User: The target is peptide methionine sulfoxide reductase from Alphaproteobacteria: MTKADELSAFLDILGKLPNGFVRGSYGGSAYGVTIDRSTGCTRLFARELGGRDIVSFNLYRTPVGEVHLRPCEMSSAKVIDFVRGFSADSAGAIPVAE

The starting nanobody, numbered sequentially along its chain, is: EVQLVESGGGLVQPGGSLRLSCAASGFTISDYFMSWVRQAPGKGLEWIGTIRTGGGIDYNPSLKSLVTISRDNSKNTLYLQMNSLRAEDTATYYCAAVKVELYDDDDDEKSYWGQGTTVTVSS

In silico complex, binder last:
């Protein structure tokens, strides 16, 4: 999987998450996630509830559609893995049906 | 040597439809984020939308109901379908292979642009 493929999957999932605060899980731990979207910029901050983990990044889109992922003092892999593995609570979650 | 060539522009009546093509050579379009951008006479660039490598599409919200982006990987060609055209849609339309940057990536990729194809919407 190329970096563009990873970013594409990441963006697909990120785009479905609600603005504002949402609780959920990642890797068996609870997280609180805040997402703020403005023109050309998406900001995400997540904090492990009852733990020390933090996920933080800005995502920029230029007026011609270029995409720049800017994690806040952590790797791009970390923030991509978090978004791809995060499952929001209570946002209308329905038990999995086959 | 990357090359993008737009085609399919021309004169169309208001209310009409038009499909633009962007033929790519020197790279595989499914490996890149591909964008359509337009510039009306005397105006700045306006982003239309971007199709991502995985097939997800982002649109300019103000144009979303009027346009559809697609690609045909076997022909290495990007498409823009435009419907219900109005005089204000008169512009030069460009396709672009736009860069994606990750913070901890040393890749010095550049964006690549076509020459553009002109669409005129007039009675």
């Amino acid at each position: 999987m190329t970096k563009a493929d990873e970013l594409s999957a990441f963006l697909d999932i990120l785009g479905k998450l609600p603005n504002g605060f949402v609780r959920g899980s990642y890797g068996g731990s609870a997280y609180g996630v805040t997402i703020d979207r403005s023109t050309g910029c998406t900001r995400l901050f997540a904090r492990e509830l009852g733990g020390r983990d933090i996920v933080s990044f800005n995502l920029y889109r230029t007026p011609v559609g270029e995409v720049h992922l800017r994690p806040c003092e952590m790797s791009s892999a970390k923030v991509i893995d978090f978004v791809r593995g995060f499952s929001a609570d209570s946002a209308g979650a329905i038990p999995v049906a086959e | 040597e990357v090359q993008l060539v737009e085609s399919g522009g021309g004169l169309v009546q208001p209310g009409g439809s038009l499909r633009l093509s962007c033929a790519a050579s020197g790279f595989t379009i499914s490996d890149y984020f591909m964008s359509w951008v337009r510039q009306a006479p005397g105006k700045g660039l306006e982003w239309i939308g971007t199709i991502r490598t995985g097939g997800g599409i982002d649109y300019n919200p103000s144009l979303k109901s009027l346009v559809t982006i697609s690609r045909d990987n076997s022909k290495n060609t990007l498409y823009l379908q435009m419907n219900s055209l109005r005089a204000e849609d008169t512009a030069t339309y460009y396709c672009a292979a736009v860069k994606v940057e990750l913070y901890d990536d040393d890749d010095d990729e550049k964006s690549y642009w076509g020459q553009g194809t002109t669409v005129t919407v007039s009675s």

Reply: All structures and effects of sequence changes here are inferred from computed predictions, not measured.

User: Is E101W in the binder likely to hurt the interaction?

Reply: Yes, it is predicted to hurt. Glu101 in CDR3 forms a salt bridge with target Arg70 and a hydrogen bond to target His68. Tryptophan keeps the backbone pairing with the target strand at Val67 and Leu69 and still rests against His68, but loses both polar side-chain contacts. Binder Lys99 also loses its backbone bond to that strand. These losses probably outweigh anything the ring adds.

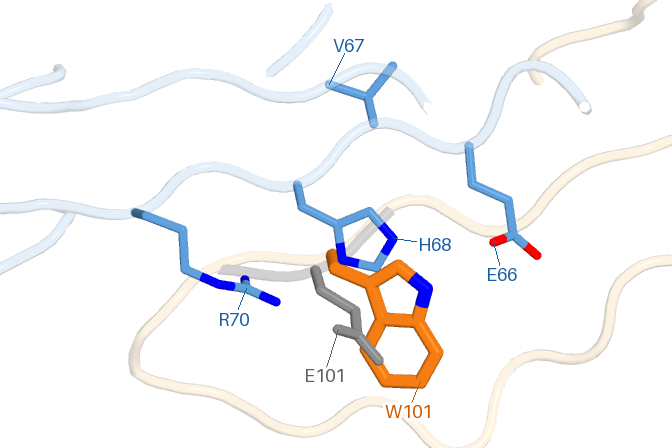
E101W beside target His68 and Arg70, with the old side chain gray, the new one orange and target residues blue. Dashes in these pictures mark polar contacts in a single prediction; the description keeps to bonds found in a majority of the models.

User: If the starting design acquires V98R, which way does binding move?

Reply: Sharply downward, by prediction. Val98 in CDR3 lies against target Gly65 and Glu66. The mutant has no reliable bound arrangement, so its contacts are unknown, but a long, charged arginine plausibly cannot fit where valine sits so close to the strand.

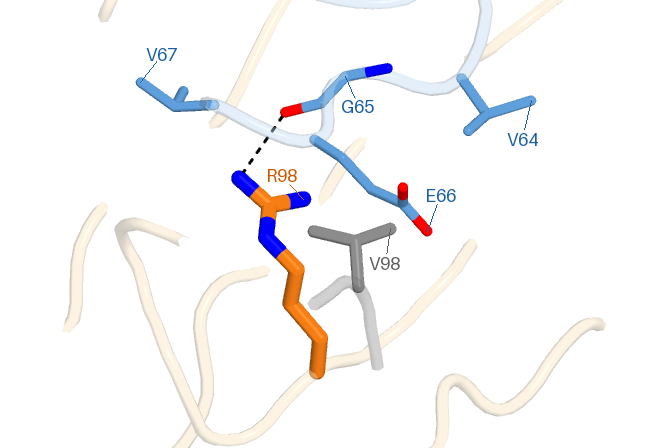
V98R near target Val64, Gly65, Glu66 and Val67.

User: Does F33D/V98I/D105S disrupt association with the target?

Reply: Yes, modelled association is severely disrupted, and no convincing complex emerges. Originally, CDR1's Phe33 covers target Ala4, Leu7, Ser8, Leu11 and Val67, while in CDR3 Val98 meets the strand and Asp105 pairs with target Lys3. Putting a charge on the largely hydrophobic patch under Phe33 is a reasonable suspect, though the replacements cannot be separated.

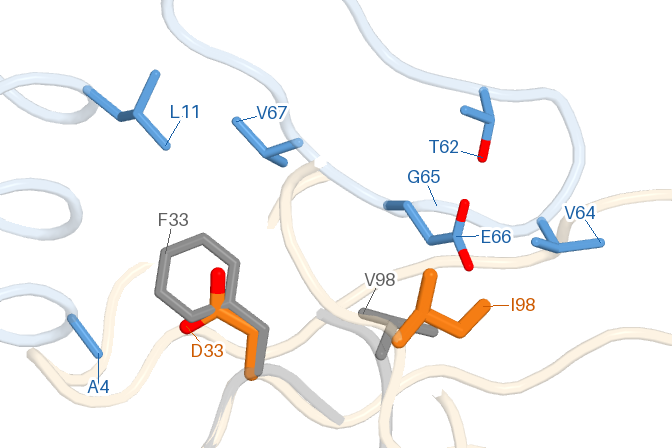
F33D and V98I, overlaid on the earlier design's pose, near target Ala4, Leu11, Glu66 and Val67.

User: Would F33M/E101F/D107K harm the interaction?

Reply: Yes, it is expected to weaken. Met33 reaches only target Val67, giving up the helix that phenylalanine covers. Phe101 lies against target Glu66 and His68 but cannot pair with Arg70, and the charge reversal at CDR3 position 107 removes a salt bridge to target Lys3. Any of these could contribute.

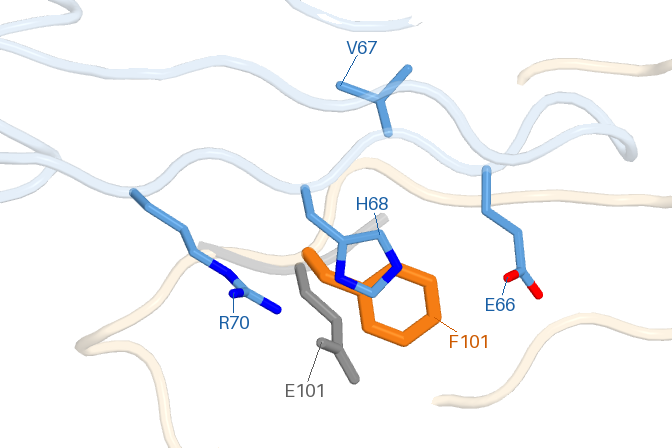
E101F beside target Glu66, His68 and Arg70.

User: Where does binding go with D58T/Y103E?

Reply: Probably nowhere; the prediction stays about flat. Thr58 in CDR2 loses aspartate's salt bridge to target Arg61. Glu103 in CDR3 drops a backbone bond to target Ser76 but, like tyrosine, pairs with the backbone of target Leu69 and touches Arg70 and Pro71. Binder Ser35 gains a hydrogen bond to target Val64. The changes may be individually mild or may cancel, and the starting sequence remains the working design.

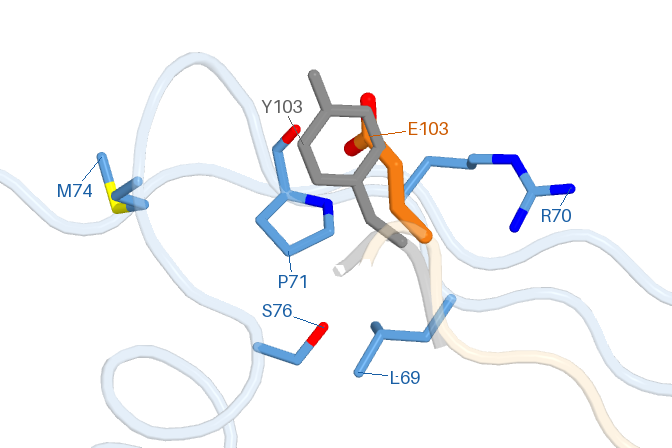
Y103E beside target Leu69, Arg70, Pro71 and Ser76.

User: Does G54L disrupt association?

Reply: No, predicted association is promoted. Gly54 in CDR2 offers only a backbone hydrogen bond to target Ser8. Leucine preserves it and settles against Asp5, Ser8 and Ala9 on the target helix, probably helping by covering surface that glycine leaves bare. G54L joins the working design.

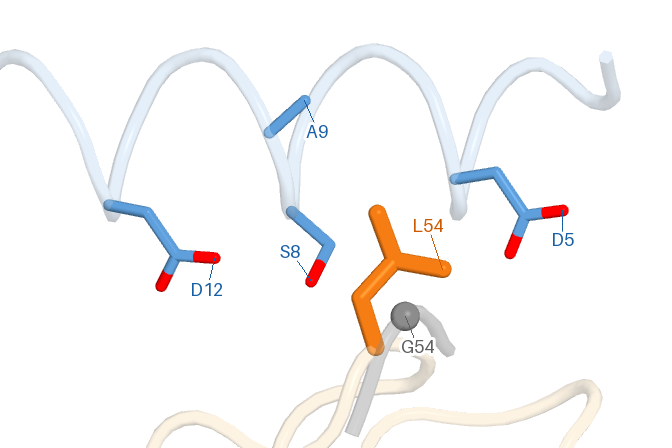
G54L beside target Asp5, Ser8, Ala9 and Asp12.

User: Is S35Q/T50E/R52W likely to hurt?

Reply: Yes, badly, according to the prediction, which cannot place this mutant with confidence. Ser35 in CDR1 and Thr50 in CDR2 only graze the target around Gly65, so larger residues may crowd it. CDR2's Arg52 contacts target Ser8 and Leu11 and makes a salt bridge with Asp12, which tryptophan cannot form. Which replacement matters most is unresolved.

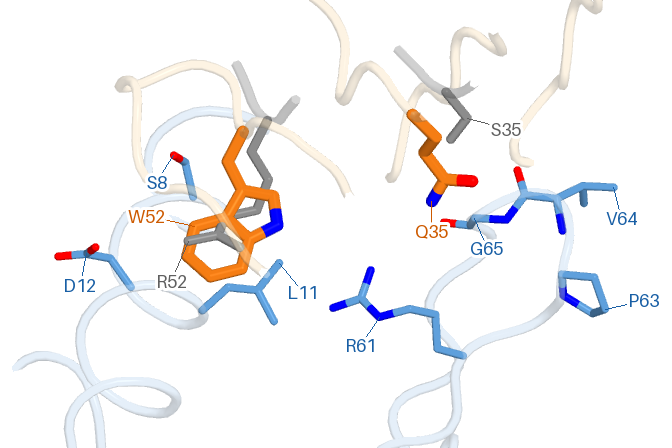
R52W and S35Q near target Ser8, Leu11, Asp12, Val64 and Gly65.

User: Suppose the working design takes E101Y/S111D. Which way does binding move?

Reply: Downward, as modelled. Tyr101 keeps the backbone pairing and leans on target Glu66 and His68, but forfeits the Arg70 salt bridge. In CDR3, Ser111's hydrogen bond to target Glu66 gives way to an aspartate that may repel it. Binder Lys99 and Tyr103 also lose backbone bonds to target Val67 and Ser76, respectively.

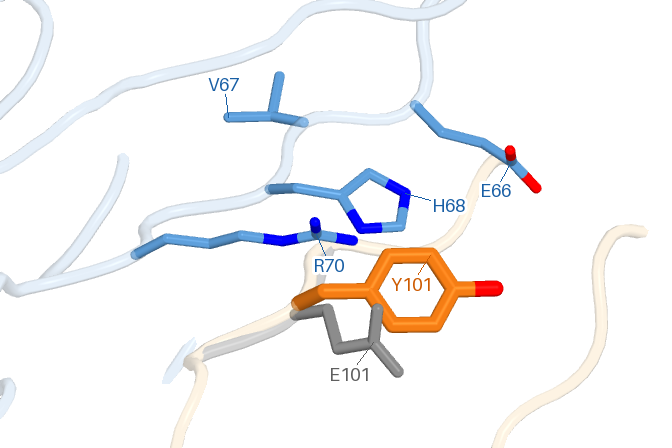
E101Y beside target Glu66, Val67, His68 and Arg70.

User: Does E101L interfere with association?

Reply: Yes, computed association weakens. Leucine retains the backbone pairing and touches target His68, but loses the hydrogen bond to it and the salt bridge to target Arg70. The same Lys99 and Tyr103 backbone bonds disappear. In this version of the binder loop, hydrophobic contact seems a poor exchange for glutamate's charge.

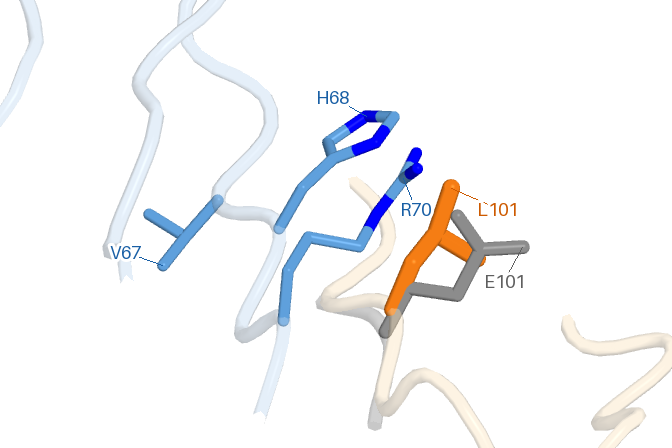
E101L beside target Val67, His68 and Arg70.

User: Is E101Y/Y103E/S111D likely to damage the interaction?

Reply: No, it is predicted to help, and all three replacements enter the working design. Tyr101 lies along target Glu66, Val67 and His68, Glu103 keeps the backbone bond to target Leu69 and rests against Arg70, and Asp111 makes no persistent contact.

This mutant differs from the unfavorable E101Y/S111D only by Y103E, so that replacement turns the result around in this setting. Perhaps Glu103 restores negative charge near target Arg70, freeing binder position 101 for a ring, although no salt bridge from Glu103 appears.

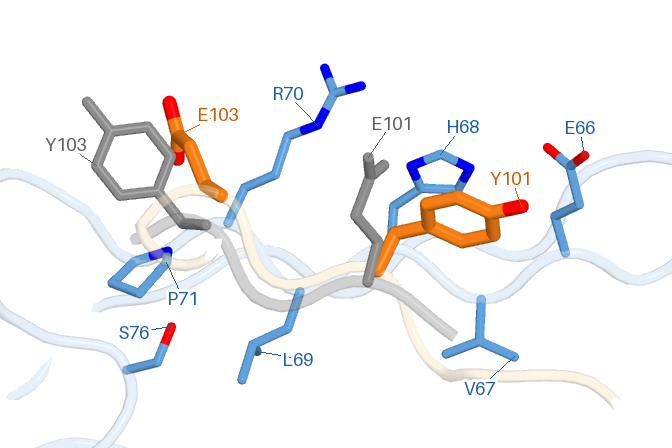
E101Y and Y103E along target Glu66, Val67, His68, Leu69 and Arg70.

User: In which direction would R52K/K110P take binding?

Reply: Upward, the prediction suggests, and both are carried forward. Lys52 reproduces arginine's contacts with target Ser8 and Leu11 and its salt bridge to Asp12. Position 110 in CDR3 has no lasting target contact before or after. The contacts do not explain the gain; proline might stiffen the loop, or lysine might fit more easily.

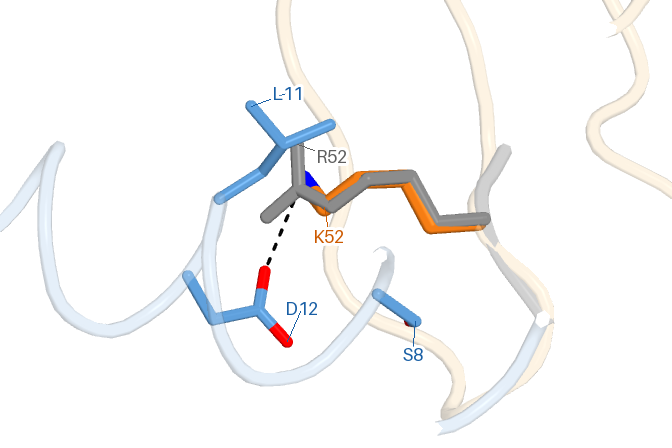
R52K beside target Ser8, Leu11 and Asp12.

User: Does K52Y/L54R/D104G disrupt association?

Reply: Yes, predicted association falls steeply. Tyr52 gains a hydrogen bond to target Arg61 but sacrifices the Asp12 salt bridge. Arg54 no longer covers target Ala9, and Gly104 in CDR3 loses aspartate's hydrogen bonds and packing with target Ser76. Losses at separate parts of the site may add up.

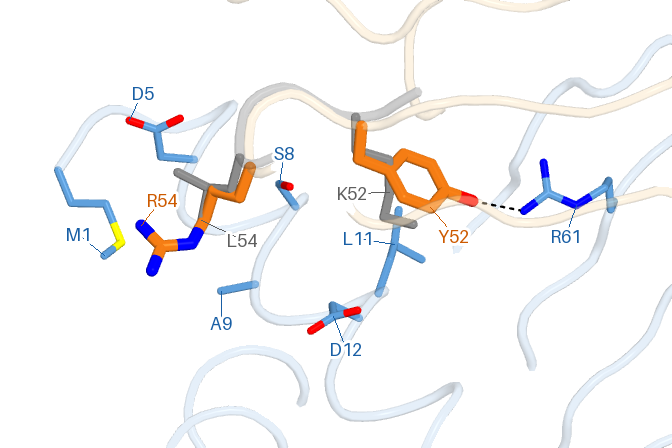
L54R and K52Y near target Asp5, Ser8, Ala9, Asp12 and Arg61.

User: Would D31S hurt the interaction?

Reply: No, it is expected to stay about the same. Position 31 in CDR1 only brushes target Ala4 with either side chain, so aspartate itself appears dispensable. The working design keeps Asp31.

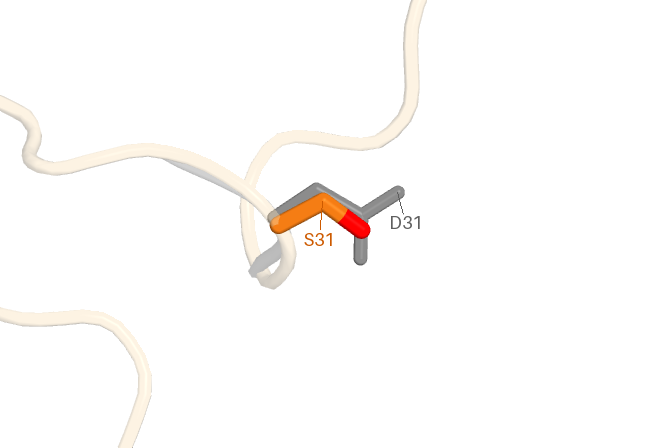
D31S, with no target residue near enough to be drawn.

User: And which way does binding move with D31K?

Reply: Far downward, by prediction. Lysine also just skims target Ala4, while a hydrogen bond to target Ser8 is lost from binder Leu54 and gained by Thr53. That hardly explains so large a drop. Since serine is tolerated, the added positive charge or length is a likelier cause than the missing acid.

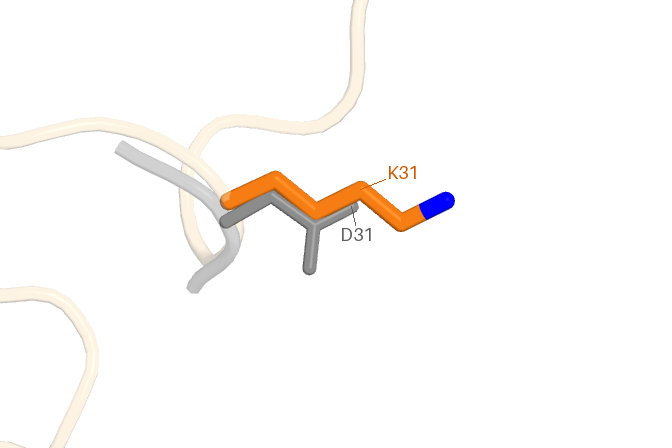
D31K, with no target residue within drawing range.

User: Does T28P/D31S disturb association?

Reply: No, modelled association is essentially unaffected. Position 28 in CDR1 has no stable target contact as threonine or proline, and Ser31 stays at the fringe of target Ala4. Neither replacement is kept.

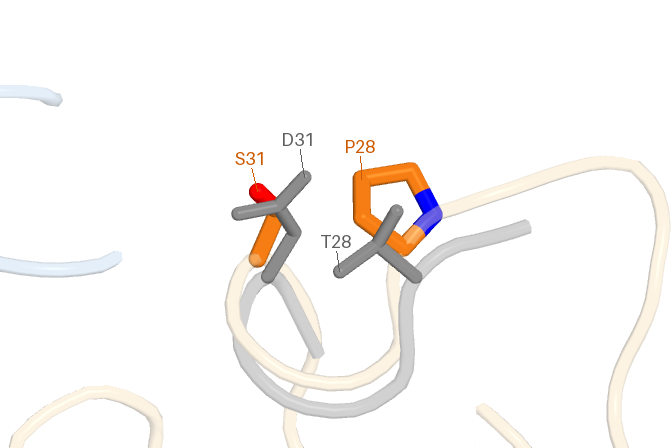
D31S and T28P, with no target residue close enough to show.

User: Is Y101F likely to hurt?

Reply: No, the predicted interaction holds about level. Phenylalanine makes the same contacts with target Glu66 and His68 and the same backbone bonds to Val67 and Leu69, suggesting that the hydroxyl adds little. Tyr101 stays in the working design.

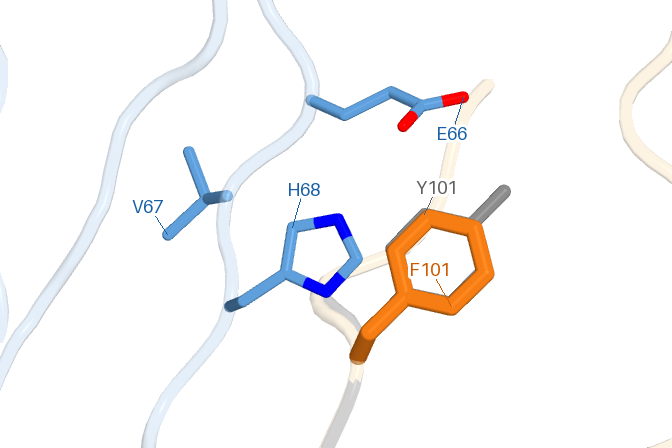
Y101F beside target Glu66, Val67 and His68.

User: If the working design acquires G56P, where does binding go?

Reply: Steeply downward in the prediction. Gly56 in CDR2 scarcely meets target Asp12, whereas proline presses against it. Binder Lys52 loses its salt bridge to that residue, and Leu54 loses its packing against target Ser8 and Ala9. Despite new hydrogen bonds from binder Thr53, the rigid proline probably distorts the loop's fit to the helix.

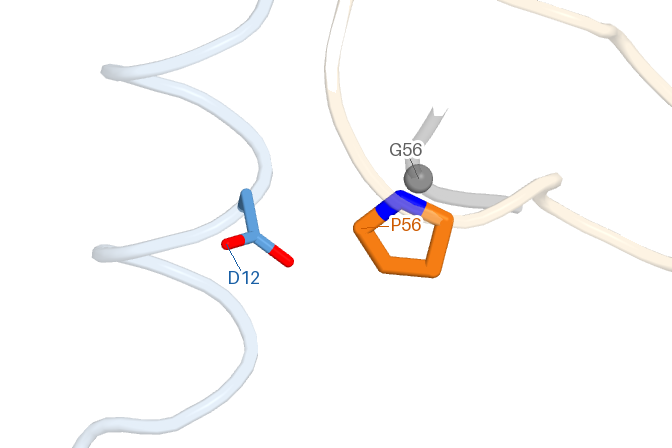
G56P beside target Asp12.

User: Does K52R/Y101E disrupt association?

Reply: Yes, it is predicted to be severely disrupted, although both replacements restore starting residues. Arg52 keeps the salt bridge to target Asp12 but approaches the like charge of target Arg61. Glu101 holds no steady contact, losing even tyrosine's backbone pairing. With Glu103 and Asp111 now in the binder loop, another acid may be too many, though neither replacement is tested alone here.

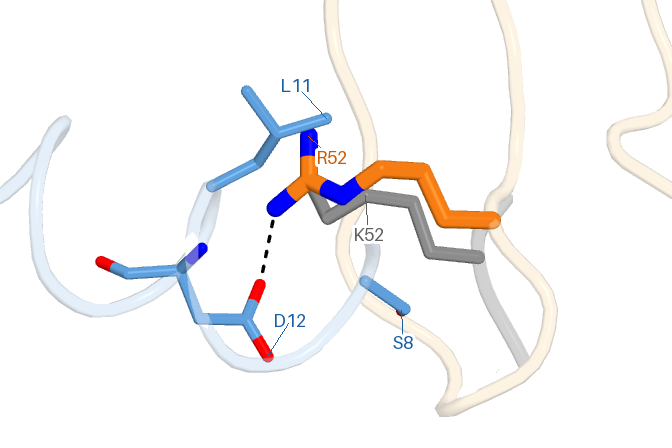
K52R beside target Ser8, Leu11 and Asp12.

User: Which design comes out best overall?

Reply: The one carrying R52K/G54L/E101Y/Y103E/K110P/S111D, predicted to bind far better than the start, with a confidently modelled interface: EVQLVESGGGLVQPGGSLRLSCAASGFTISDYFMSWVRQAPGKGLEWIGTIKTLGGIDYNPSLKSLVTISRDNSKNTLYLQMNSLRAEDTATYYCAAVKVYLEDDDDDEPDYWGQGTTVTVSS

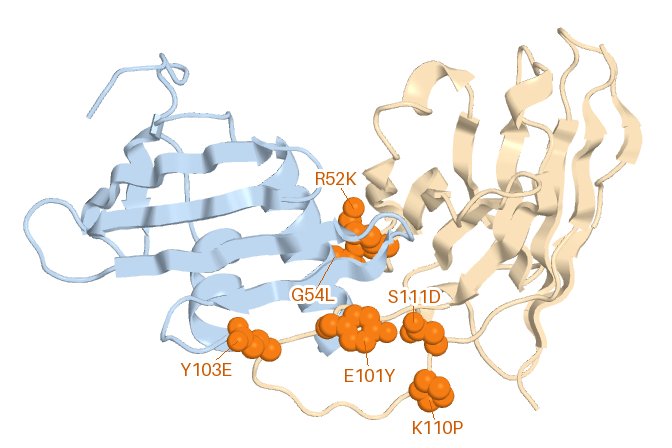
The whole final complex, with the target pale blue, the binder pale orange and side chains that differ from the start as orange spheres.

User: What does this target want from a binder?

Reply: The predictions favor a grip on both its N-terminal helix and the strand around Val67. At the helix, they favor aromatic Phe33 over target Leu7 and Leu11, a positive residue at binder position 52 facing target Asp12, Thr53 for hydrogen bonds, and hydrophobic Leu54 reaching target Ala9. Flexible Gly56 appears to support that fit.

Along the strand, binder positions 101 and 103 pair with the target backbone, and their side chains are best chosen together: tyrosine or phenylalanine at 101, with glutamate at 103 near target Arg70. Binder Val100 and Leu102 add hydrophobic contact, and Asp104 hydrogen-bonds to target Ser76. Framework Leu45 and Trp47 cover target Val64.

The predictions disfavor arginine at binder position 98, lysine at 31, proline at 56, and removing Glu101 without an acid at 103. Combinations that discard the ring at 33 or the positive charge at 52 also fare poorly. Even a starting residue may stop suiting the interface once its neighbors change.